# Shaping an antibody Fv against CheW

Our starting design was an antibody Fv that had no reliably predicted way of sitting on its target, the chemotaxis protein CheW from Eubacteriales. All structures and binding effects here were computed rather than measured.

The target sequence: MSTQLVLFKVNNEVFAISINHVNIIEKISDIYKVPDTPVYIEGLINLRGKVHTVFNLRKKFGYQPIDFDDNTRIIILNHESMVGLLVDEVFEIFSTEDSGIKPAPDLISGLSGKFFSGVVEKDGKIVLILDLDKLFEK

The starting design: VH: QVQLVQSGAEVKKPGASVKVSCKASGYNFTSKFMHWVRQAPGQGLEWMGRIDPDSGTAKYAPRLQDRVTMTRDTSTSTVYMELSSLRSEDTAVYYCARFNYDEGLDYWGQGTTVTVSS VL: DVVMTQSPLSLPVTLGQPASISCKSSQSLLDLNFDNALHWFQQRPGQSPRRLIYKASDRASGVPDRFSGSGSGTDFTLKISRVEAEDVGVYYCMQTDQLPYTFGQGTRLEIK

Predicted structure:
């Protein structure tokens, strides 16, 4: 059984989510700030007539903020929350066997393992597979 | 006119499985998540899980995760909930309910009574 | 799990009088979309639950304007301004902010 993963980068680390959790990948446009929100809530964006909350993954993980550039993408999720993940770059769809996906340890790459449903190795690099519901836990 | 029509009542023995269907009509079936909620006799409501009918991806309540499976058939606009290793405490009315992002669980099926008795 | 606590659990009301039902959550229900992910349902005897209020205060289509919802964060209220005979049933609050989604215990409204 194989799993298709959308690969993306945040702070030069490689992350993934299942293609089943991706609605569309958009370039960044104007983000409207919302006062008194957690630092990782970038604001609101209107995409194709629908308003989404922009969840800044770099800030959630405590990485140094950077300016947006031509590679910056918002991954609009297939999720009950109207959320897009702001990431540095989306670069590949990677197919892997389910047996190649290992449990995430409690701490990996300086991040809490609770945010990941698994890990997989690709080309000598660790790919961190997000657990969206854990990511969105308070 | 949105409708959710569920399969008929079931009587099961402990250890068996039950599969309840929920046929949707009156809207774009794959555009909205479907939830399952059950209600034991004289008790409140318990959320069981949800399925995205577009991808088939599901999430389950942790208490039931080992025994519940949710699936769908897009050609018949039908979702299914299967509960295995039935126990007497699984006796309940089982509801499907559509999740509308803007409006929560906006339409509910008529309910399916599942009775588990020895 | 987010615990949803309703009070009262039993609410006898005289026809034409107001009714008020409280729902408290063990944590804030302000979600990622800046909505209170708190919804109210009515279950009439022998029927499926029916949506009344979503996002704490928004009345569902076809619900009479005597029903209103209010509150934010952890404290929410459903009000019926003038109770009618058809309002008999059990009322549930539900949160959809955190998995697993959870309901309050229910409030049985009866005409005394």
């Amino acid at each position: 059984m194989s799993t298709q993963l959308v690969l993306f980068k945040v702070n030069n680390e490689v992350f993934a989510i299942s293609i089943n959790h991706v609605n569309i990948i958009e370039k960044i446009s104007d983000i409207y700030k919302v006062p008194d929100t957690p630092v990782y809530i970038e604001g609101l964006i209107n995409l194709r007539g629908k308003v989404h909350t922009v969840f800044n993954l770099r800030k959630k993980f405590g990485y140094q903020p950077i300016d947006f550039d031509d590679n910056t993408r918002i991954i609009i999720l297939n999720h009950e929350s109207m959320v897009g993940l702001l990431v540095d770059e989306v670069f590949e769809i990677f197919s892997t066997e389910d047996s190649g996906i290992k449990p995430a340890p409690d701490l990996i790459s300086g991040l809490s393992g609770k945010f990941f449903s698994g890990v997989v190795e690709k080309d000598g690099k660790i790919v961190l597979i997000l657990d969206l519901d854990k990511l969105f836990e308070k | 006119q949105v409708q959710l029509v569920q399969s008929g009542a079931e009587v099961k023995k402990p250890g068996a499985s039950v599969k309840v269907s929920c046929k949707a009509s009156g809207y774009n079936f794959t555009s909205k998540f479907m939830h399952w909620v059950r209600q034991a006799p004289g008790q409140g409501l318990e959320w069981m899980g949800r399925i995205d009918p577009d991808s088939g991806t599901a999430k389950y309540a942790p208490r039931l995760q080992d025994r519940v499976t949710m699936t769908r058939d897009t050609s018949t606009s039908t979702v299914y909930m299967e509960l295995s290793s039935l126990r007497s405490e699984d006796t309940a009315v089982y509801y499907c309910a559509r999740f509308n992002y803007d409006e929560g669980l906006d339409y509910w099926g008529q309910g399916t009574t599942v009775t588990v008795s020895s | 799990d987010v615990v949803m606590t309703q009070s009262p659990l039993s609410l006898p009301v005289t026809l034409g009088q107001p009714a008020s039902i409280s729902c408290k959550s063990s944590q804030s229900l302000l979600d990622l979309n800046f909505d209170n992910a708190l919804h109210w349902f009515q279950q009439r005897p022998g029927q499926s639950p029916r949506r009344l209020i979503y996002k704490a205060s928004d009345r569902a289509s076809g619900v009479p304007d005597r029903f209103s919802g209010s509150g934010s964060g952890t404290d929410f209220t459903l009000k019926i301004s003038r109770v009618e005979a058809e309002d008999v049933g059990v009322y549930y609050c539900m949160q959809t902010d955190q998995l697993p989604y959870t309901f309050g215990q229910g409030t049985r409204l009866e005409i005394k």

HC and LC mark the antibody's heavy and light chains, each numbered sequentially.

## HC Asp54→Lys/Ser55→Ala

After HC Asp54→Lys/Ser55→Ala in CDR-H2, predicted affinity was far higher, and this mutant became the best design so far. A definite pose emerged, although HC Lys54 only grazed CheW Asn20, Val22 and Asn78, and HC Ala55 brushed CheW Asn20 and His21. Such faint contacts did not explain so large a gain, and neither substitution could be credited alone.

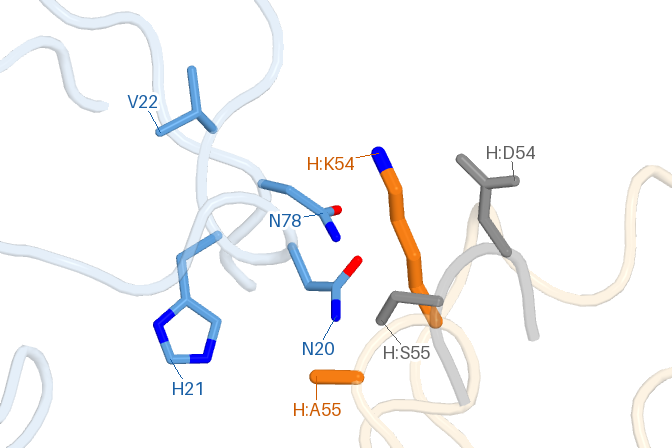
HC Asp54→Lys/Ser55→Ala, with old side chains in gray, new ones in orange, and CheW Asn20, His21, Val22 and Asn78 in blue. Throughout, dashed lines are the polar contacts of just the one model drawn; the text counts only contacts that most of the models share.

## HC Phe99→Leu/Tyr101→Gly

Against CheW, the HC Phe99→Leu/Tyr101→Gly form was predicted to perform far worse than the best design so far, and was dropped. Both CDR-H3 rings had rested against CheW Glu80, with the tyrosine also reaching Met82. Without them, the Fv had no dependable placement. Perhaps the smaller pair left too little bulk over this patch, though the two losses need not have mattered equally.

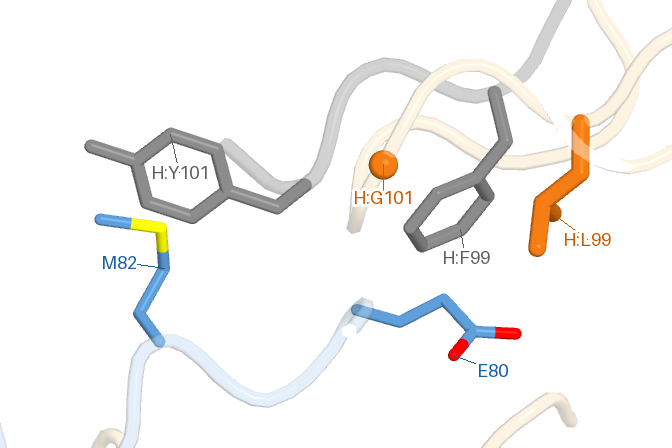
HC Phe99→Leu/Tyr101→Gly beside CheW Glu80 and Met82.

## LC Leu32→Lys/Asn33→Ile

The LC Leu32→Lys/Asn33→Ile substitutions in CDR-L1 sharply reduced predicted affinity and were not kept. LC Leu32 had nestled against CheW Val83 and Phe136, its backbone hydrogen-bonded to Thr53. LC Asn33 had touched CheW Met82 and hydrogen-bonded to its backbone and to Thr53. The mutant had no clear pose, plausibly because it put a charge on a hydrophobic patch and a nonpolar side chain where hydrogen bonds had been.

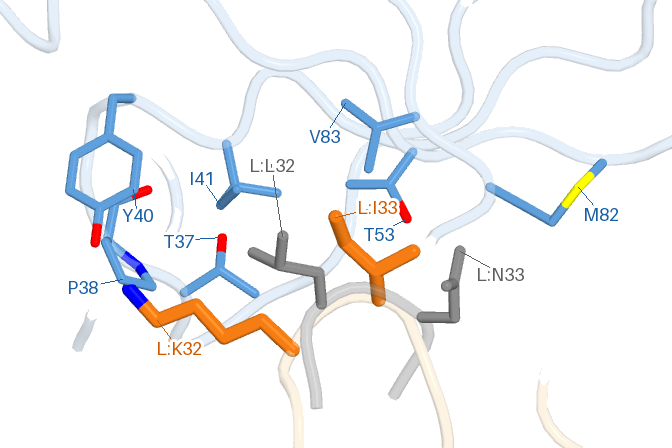
LC Leu32→Lys/Asn33→Ile laid onto the earlier pose, with CheW residues including Ile41, Thr53, Met82 and Val83.

## LC Leu32→Ile/Tyr101→Trp

Note that LC Leu32→Ile/Tyr101→Trp was expected to strengthen the complex greatly, making it the best design so far. LC Ile32 kept leucine's contacts and added CheW Phe55, while nearby LC Phe34 picked up CheW Ile41. In CDR-L3, LC Trp101 lay against CheW Glu80, where tyrosine had made a hydrogen bond. A closer hydrophobic fit around the β-branched isoleucine may have helped, but so may the broader tryptophan ring.

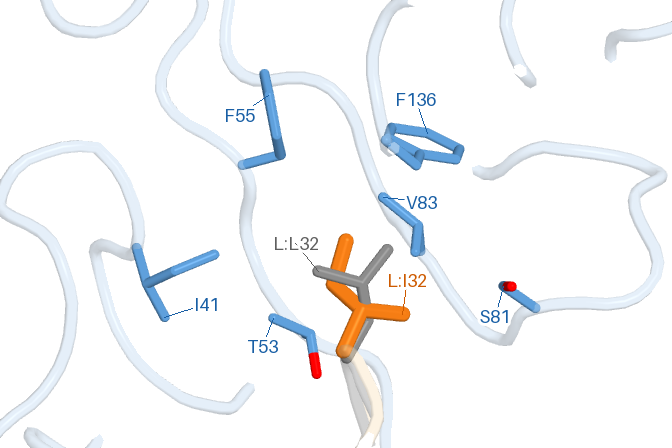
LC Leu32→Ile among CheW residues including Ile41, Thr53, Phe55, Val83 and Phe136.

## HC Asp52→Leu/LC Phe34→Asp

After HC Asp52→Leu/LC Phe34→Asp, computed affinity was much lower, so the mutant was set aside. In CDR-H2, HC Leu52 merely skimmed the target, much as aspartate had. In CDR-L1, however, LC Phe34 had covered CheW Val34, Thr37, Ile41 and Leu44, and aspartate held on to none of them. LC Gln98 also lost its hydrogen bond to the CheW Lys138 backbone. The likelier cost was offering a carboxylate to a largely nonpolar surface.

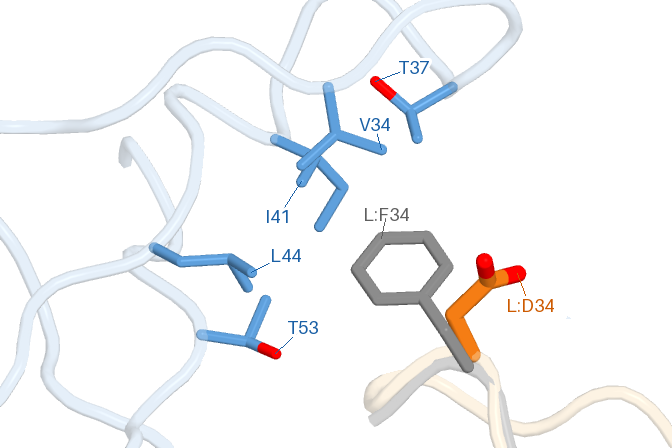
LC Phe34→Asp with CheW Val34, Thr37, Ile41, Leu44 and Thr53.

## LC Ile32→Leu/Phe34→Gly

The LC Ile32→Leu/Phe34→Gly form fared far worse against CheW in the predictions, and the best design so far stood. These two CDR-L1 positions had spanned a broad hydrophobic surface, and the mutant could no longer be placed with confidence. Leucine had supported a pose before, so suspicion fell mainly on glycine, which removed the ring and may have loosened the loop.

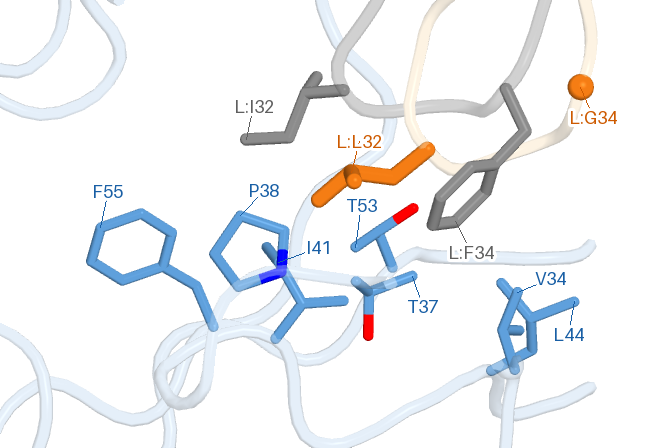
LC Ile32→Leu/Phe34→Gly laid onto the earlier pose, with CheW residues including Val34, Ile41, Leu44 and Phe55.

## LC Leu99→Ala

The LC Leu99→Ala substitution in CDR-L3 reduced modelled affinity and was not carried forward. Leucine had leaned on CheW Asp133, whereas alanine made no lasting contact. Beyond that site, HC Lys59 lost its salt bridge to CheW Asp131, and LC Gln98 lost its packing and hydrogen bond with CheW Lys138. This single change suggested that leucine's bulk also helped position other contacts.

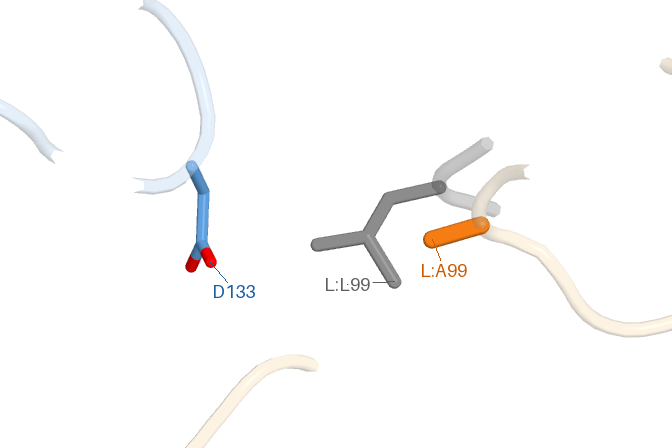
LC Leu99→Ala beside CheW Asp133.

## HC Arg50→Lys/LC Leu99→Asp

HC Arg50→Lys/LC Leu99→Asp was expected to weaken the complex, and it was discarded. In CDR-H2, HC Arg50 had formed salt bridges with both CheW Glu80 and Asp133. Lysine, lacking the broad guanidinium group, held only Glu80. Meanwhile, LC Asp99 put a negative charge beside CheW Asp133, which had probably traded a partner for a repulsion. The HC Lys59 bridge to CheW Asp131 and the LC Gln98 hydrogen bond to CheW Lys138 also disappeared.

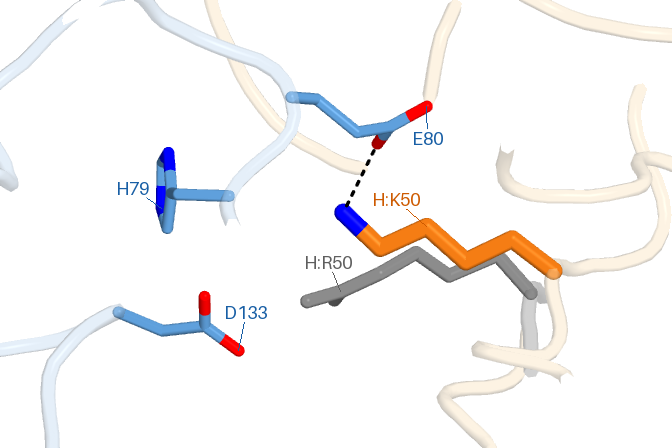
HC Arg50→Lys with CheW His79, Glu80 and Asp133.

## HC Lys54→Arg/LC Asn33→Arg

After HC Lys54→Arg/LC Asn33→Arg, predicted affinity was far lower, and neither change was kept. Where lysine had rested on CheW Asn20, HC Arg54 hydrogen-bonded to CheW Asn23 and the Val22 backbone. LC Arg33 still touched CheW Met82, but exchanged asparagine's bonds to Thr53 and the Met82 backbone for a bond to the Val51 backbone. New hydrogen bonds were thus no guarantee of improvement. The compact amide may have fitted in a way that long, charged arginine could not.

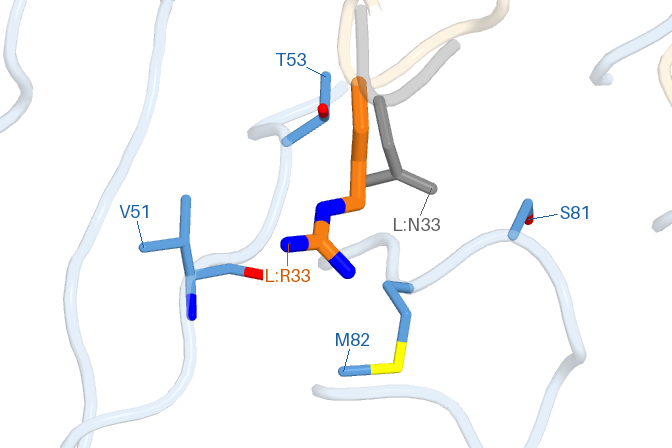
LC Asn33→Arg with CheW Val51, Thr53, Ser81 and Met82.

## LC Phe34→Leu/Trp101→Arg

Against CheW, the LC Phe34→Leu/Trp101→Arg form was computed to perform worse than the best design so far, which stayed in place. LC Leu34 retained CheW Val34 and Thr37 but missed Ile41 and Leu44, and neighbouring LC Asn33 lost its hold on CheW Thr53 and Met82. LC Arg101 replaced packing on CheW Glu80 with a salt bridge, HC Tyr101 gained contact with that glutamate, and HC Asp52 hydrogen-bonded to CheW His21. Those gains apparently could not offset a less well seated CDR-L1.

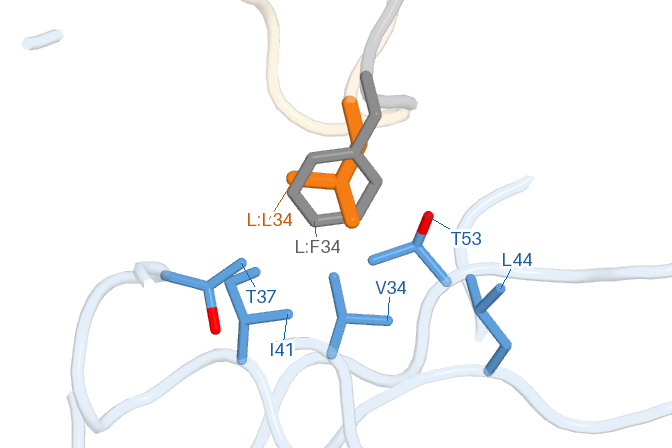
LC Phe34→Leu with CheW Val34, Thr37, Ile41, Leu44 and Thr53.

## LC Ala60→Asp/Asp97→Leu

The LC Ala60→Asp/Asp97→Leu substitutions greatly reduced predicted affinity and were dropped. LC position 60, in CDR-L2, made no persistent target contact in either form. In CDR-L3, LC Leu97 touched CheW Lys138 but could not replace aspartate's salt bridge to it. LC Ser28 and Gln98 also lost contacts with that lysine, although LC Ile32 gained CheW Ile41. The charge pair had probably held the lysine in place for its other partners.

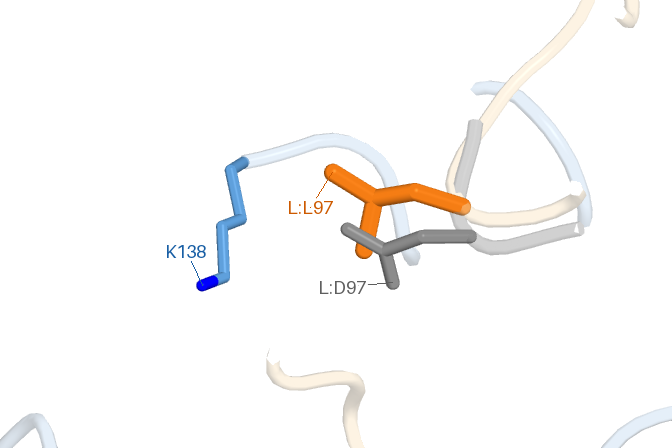
LC Asp97→Leu beside CheW Lys138.

## HC Asp102→Phe/LC Ile32→Asp

Note that HC Asp102→Phe/LC Ile32→Asp was expected to weaken the complex severely, so it went no further. HC Asp102, in CDR-H3, had made no stable target contact, whereas LC Ile32 had sat against CheW Phe55, Val83 and Phe136. The mutant lacked a convincing pose. The cost of burying a charge among those hydrophobic residues was a natural explanation, though an HC contribution could not be excluded.

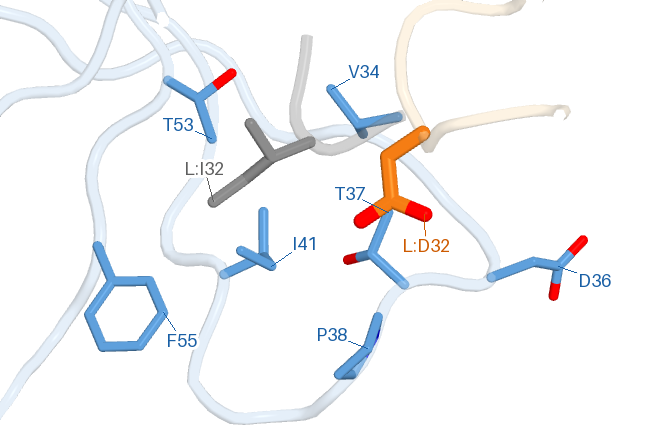
LC Ile32→Asp laid onto the earlier pose, with CheW residues including Asp36, Ile41, Thr53 and Phe55.

## HC Asp52→Phe

After HC Asp52→Phe, predicted affinity was higher, and this mutant became the best design so far. Aspartate had scarcely reached CheW His21 and Asn78, while phenylalanine packed against both. HC Ala55 now also pressed on CheW His21, and HC Thr57 hydrogen-bonded to it. The ring seemed to fill a gap and settle CDR-H2. Leucine had only skimmed this site, though its own effect had been obscured by the accompanying LC change.

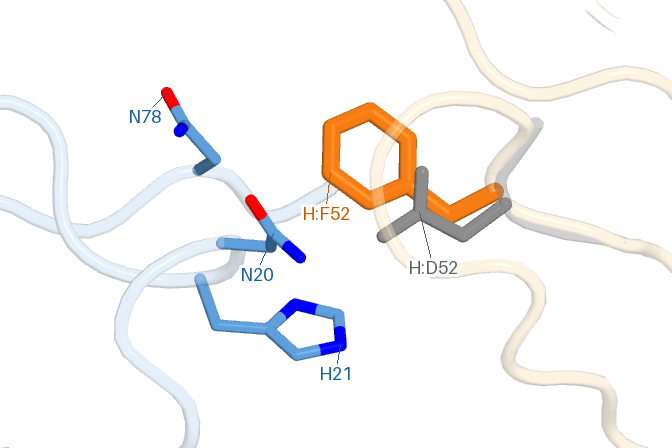
HC Asp52→Phe with CheW Asn20, His21 and Asn78.

## HC Tyr101→Gly/LC Trp101→Arg

Against CheW, the HC Tyr101→Gly/LC Trp101→Arg form was predicted to perform about on a par with the best design so far, and did not replace it. HC Gly101 gave up tyrosine's contact with CheW Met82 and only brushed Glu80. LC Arg101 formed a salt bridge with CheW Glu80 in place of tryptophan's packing, and HC Arg50 added packing there. Either gains balanced losses or neither ring was essential. Both substitutions had appeared in poorer mutants, hinting that their earlier partners, HC Phe99→Leu and LC Phe34→Leu, had done more of the harm.

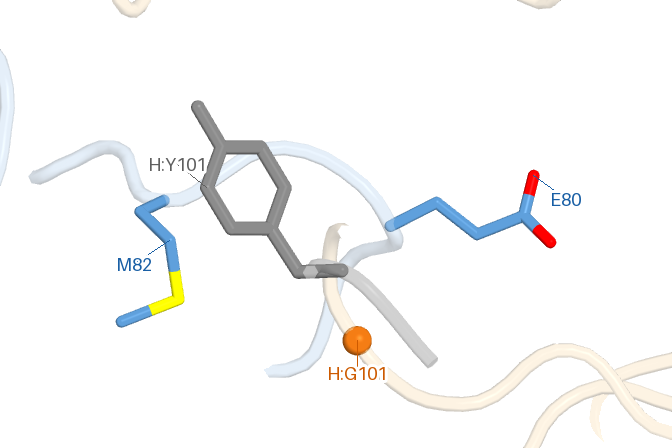
HC Tyr101→Gly beside CheW Glu80 and Met82.

## HC Asp52→Phe/Asp54→Lys/Ser55→Ala with LC Leu32→Ile/Tyr101→Trp

The best design overall carried these five substitutions. It had a confidently modelled interface and was predicted to bind far better than the start.

Its sequence: VH: QVQLVQSGAEVKKPGASVKVSCKASGYNFTSKFMHWVRQAPGQGLEWMGRIFPKAGTAKYAPRLQDRVTMTRDTSTSTVYMELSSLRSEDTAVYYCARFNYDEGLDYWGQGTTVTVSS VL: DVVMTQSPLSLPVTLGQPASISCKSSQSLLDINFDNALHWFQQRPGQSPRRLIYKASDRASGVPDRFSGSGSGTDFTLKISRVEAEDVGVYYCMQTDQLPWTFGQGTRLEIK

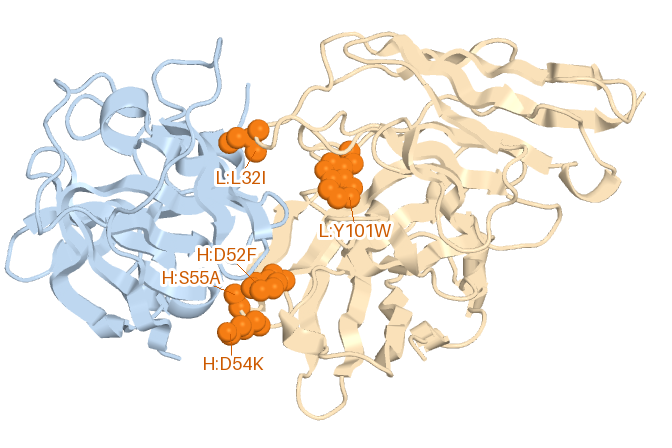
The whole final complex, with CheW in pale blue, the Fv in pale orange, and side chains that differ from the start as orange spheres.

So what did CheW want from a binder? In CDR-L1, the predictions favored a small amide between two hydrophobic side chains: LC Ile32 against CheW Phe55, Val83 and Phe136, LC Asn33 bonding to CheW Thr53 and Met82, and LC Phe34 across CheW Val34, Thr37, Ile41 and Leu44.

Elsewhere they favored complementary charges, with HC Arg50 and Lys59 facing CheW Glu80, Asp131 and Asp133, and LC Asp97 facing CheW Lys138. They also favored bulk at LC Leu99, a ring at HC Phe52 against CheW His21, the HC Lys54/Ala55 pair, and probably a ring at HC Phe99. Position 101 on each chain appeared more forgiving.

With the caution that most changes came in pairs, the predictions argued against charges at LC positions 32 to 34, shrinking LC Phe34 or Leu99, placing an acid beside CheW Asp133, and giving up the salt bridge to CheW Lys138.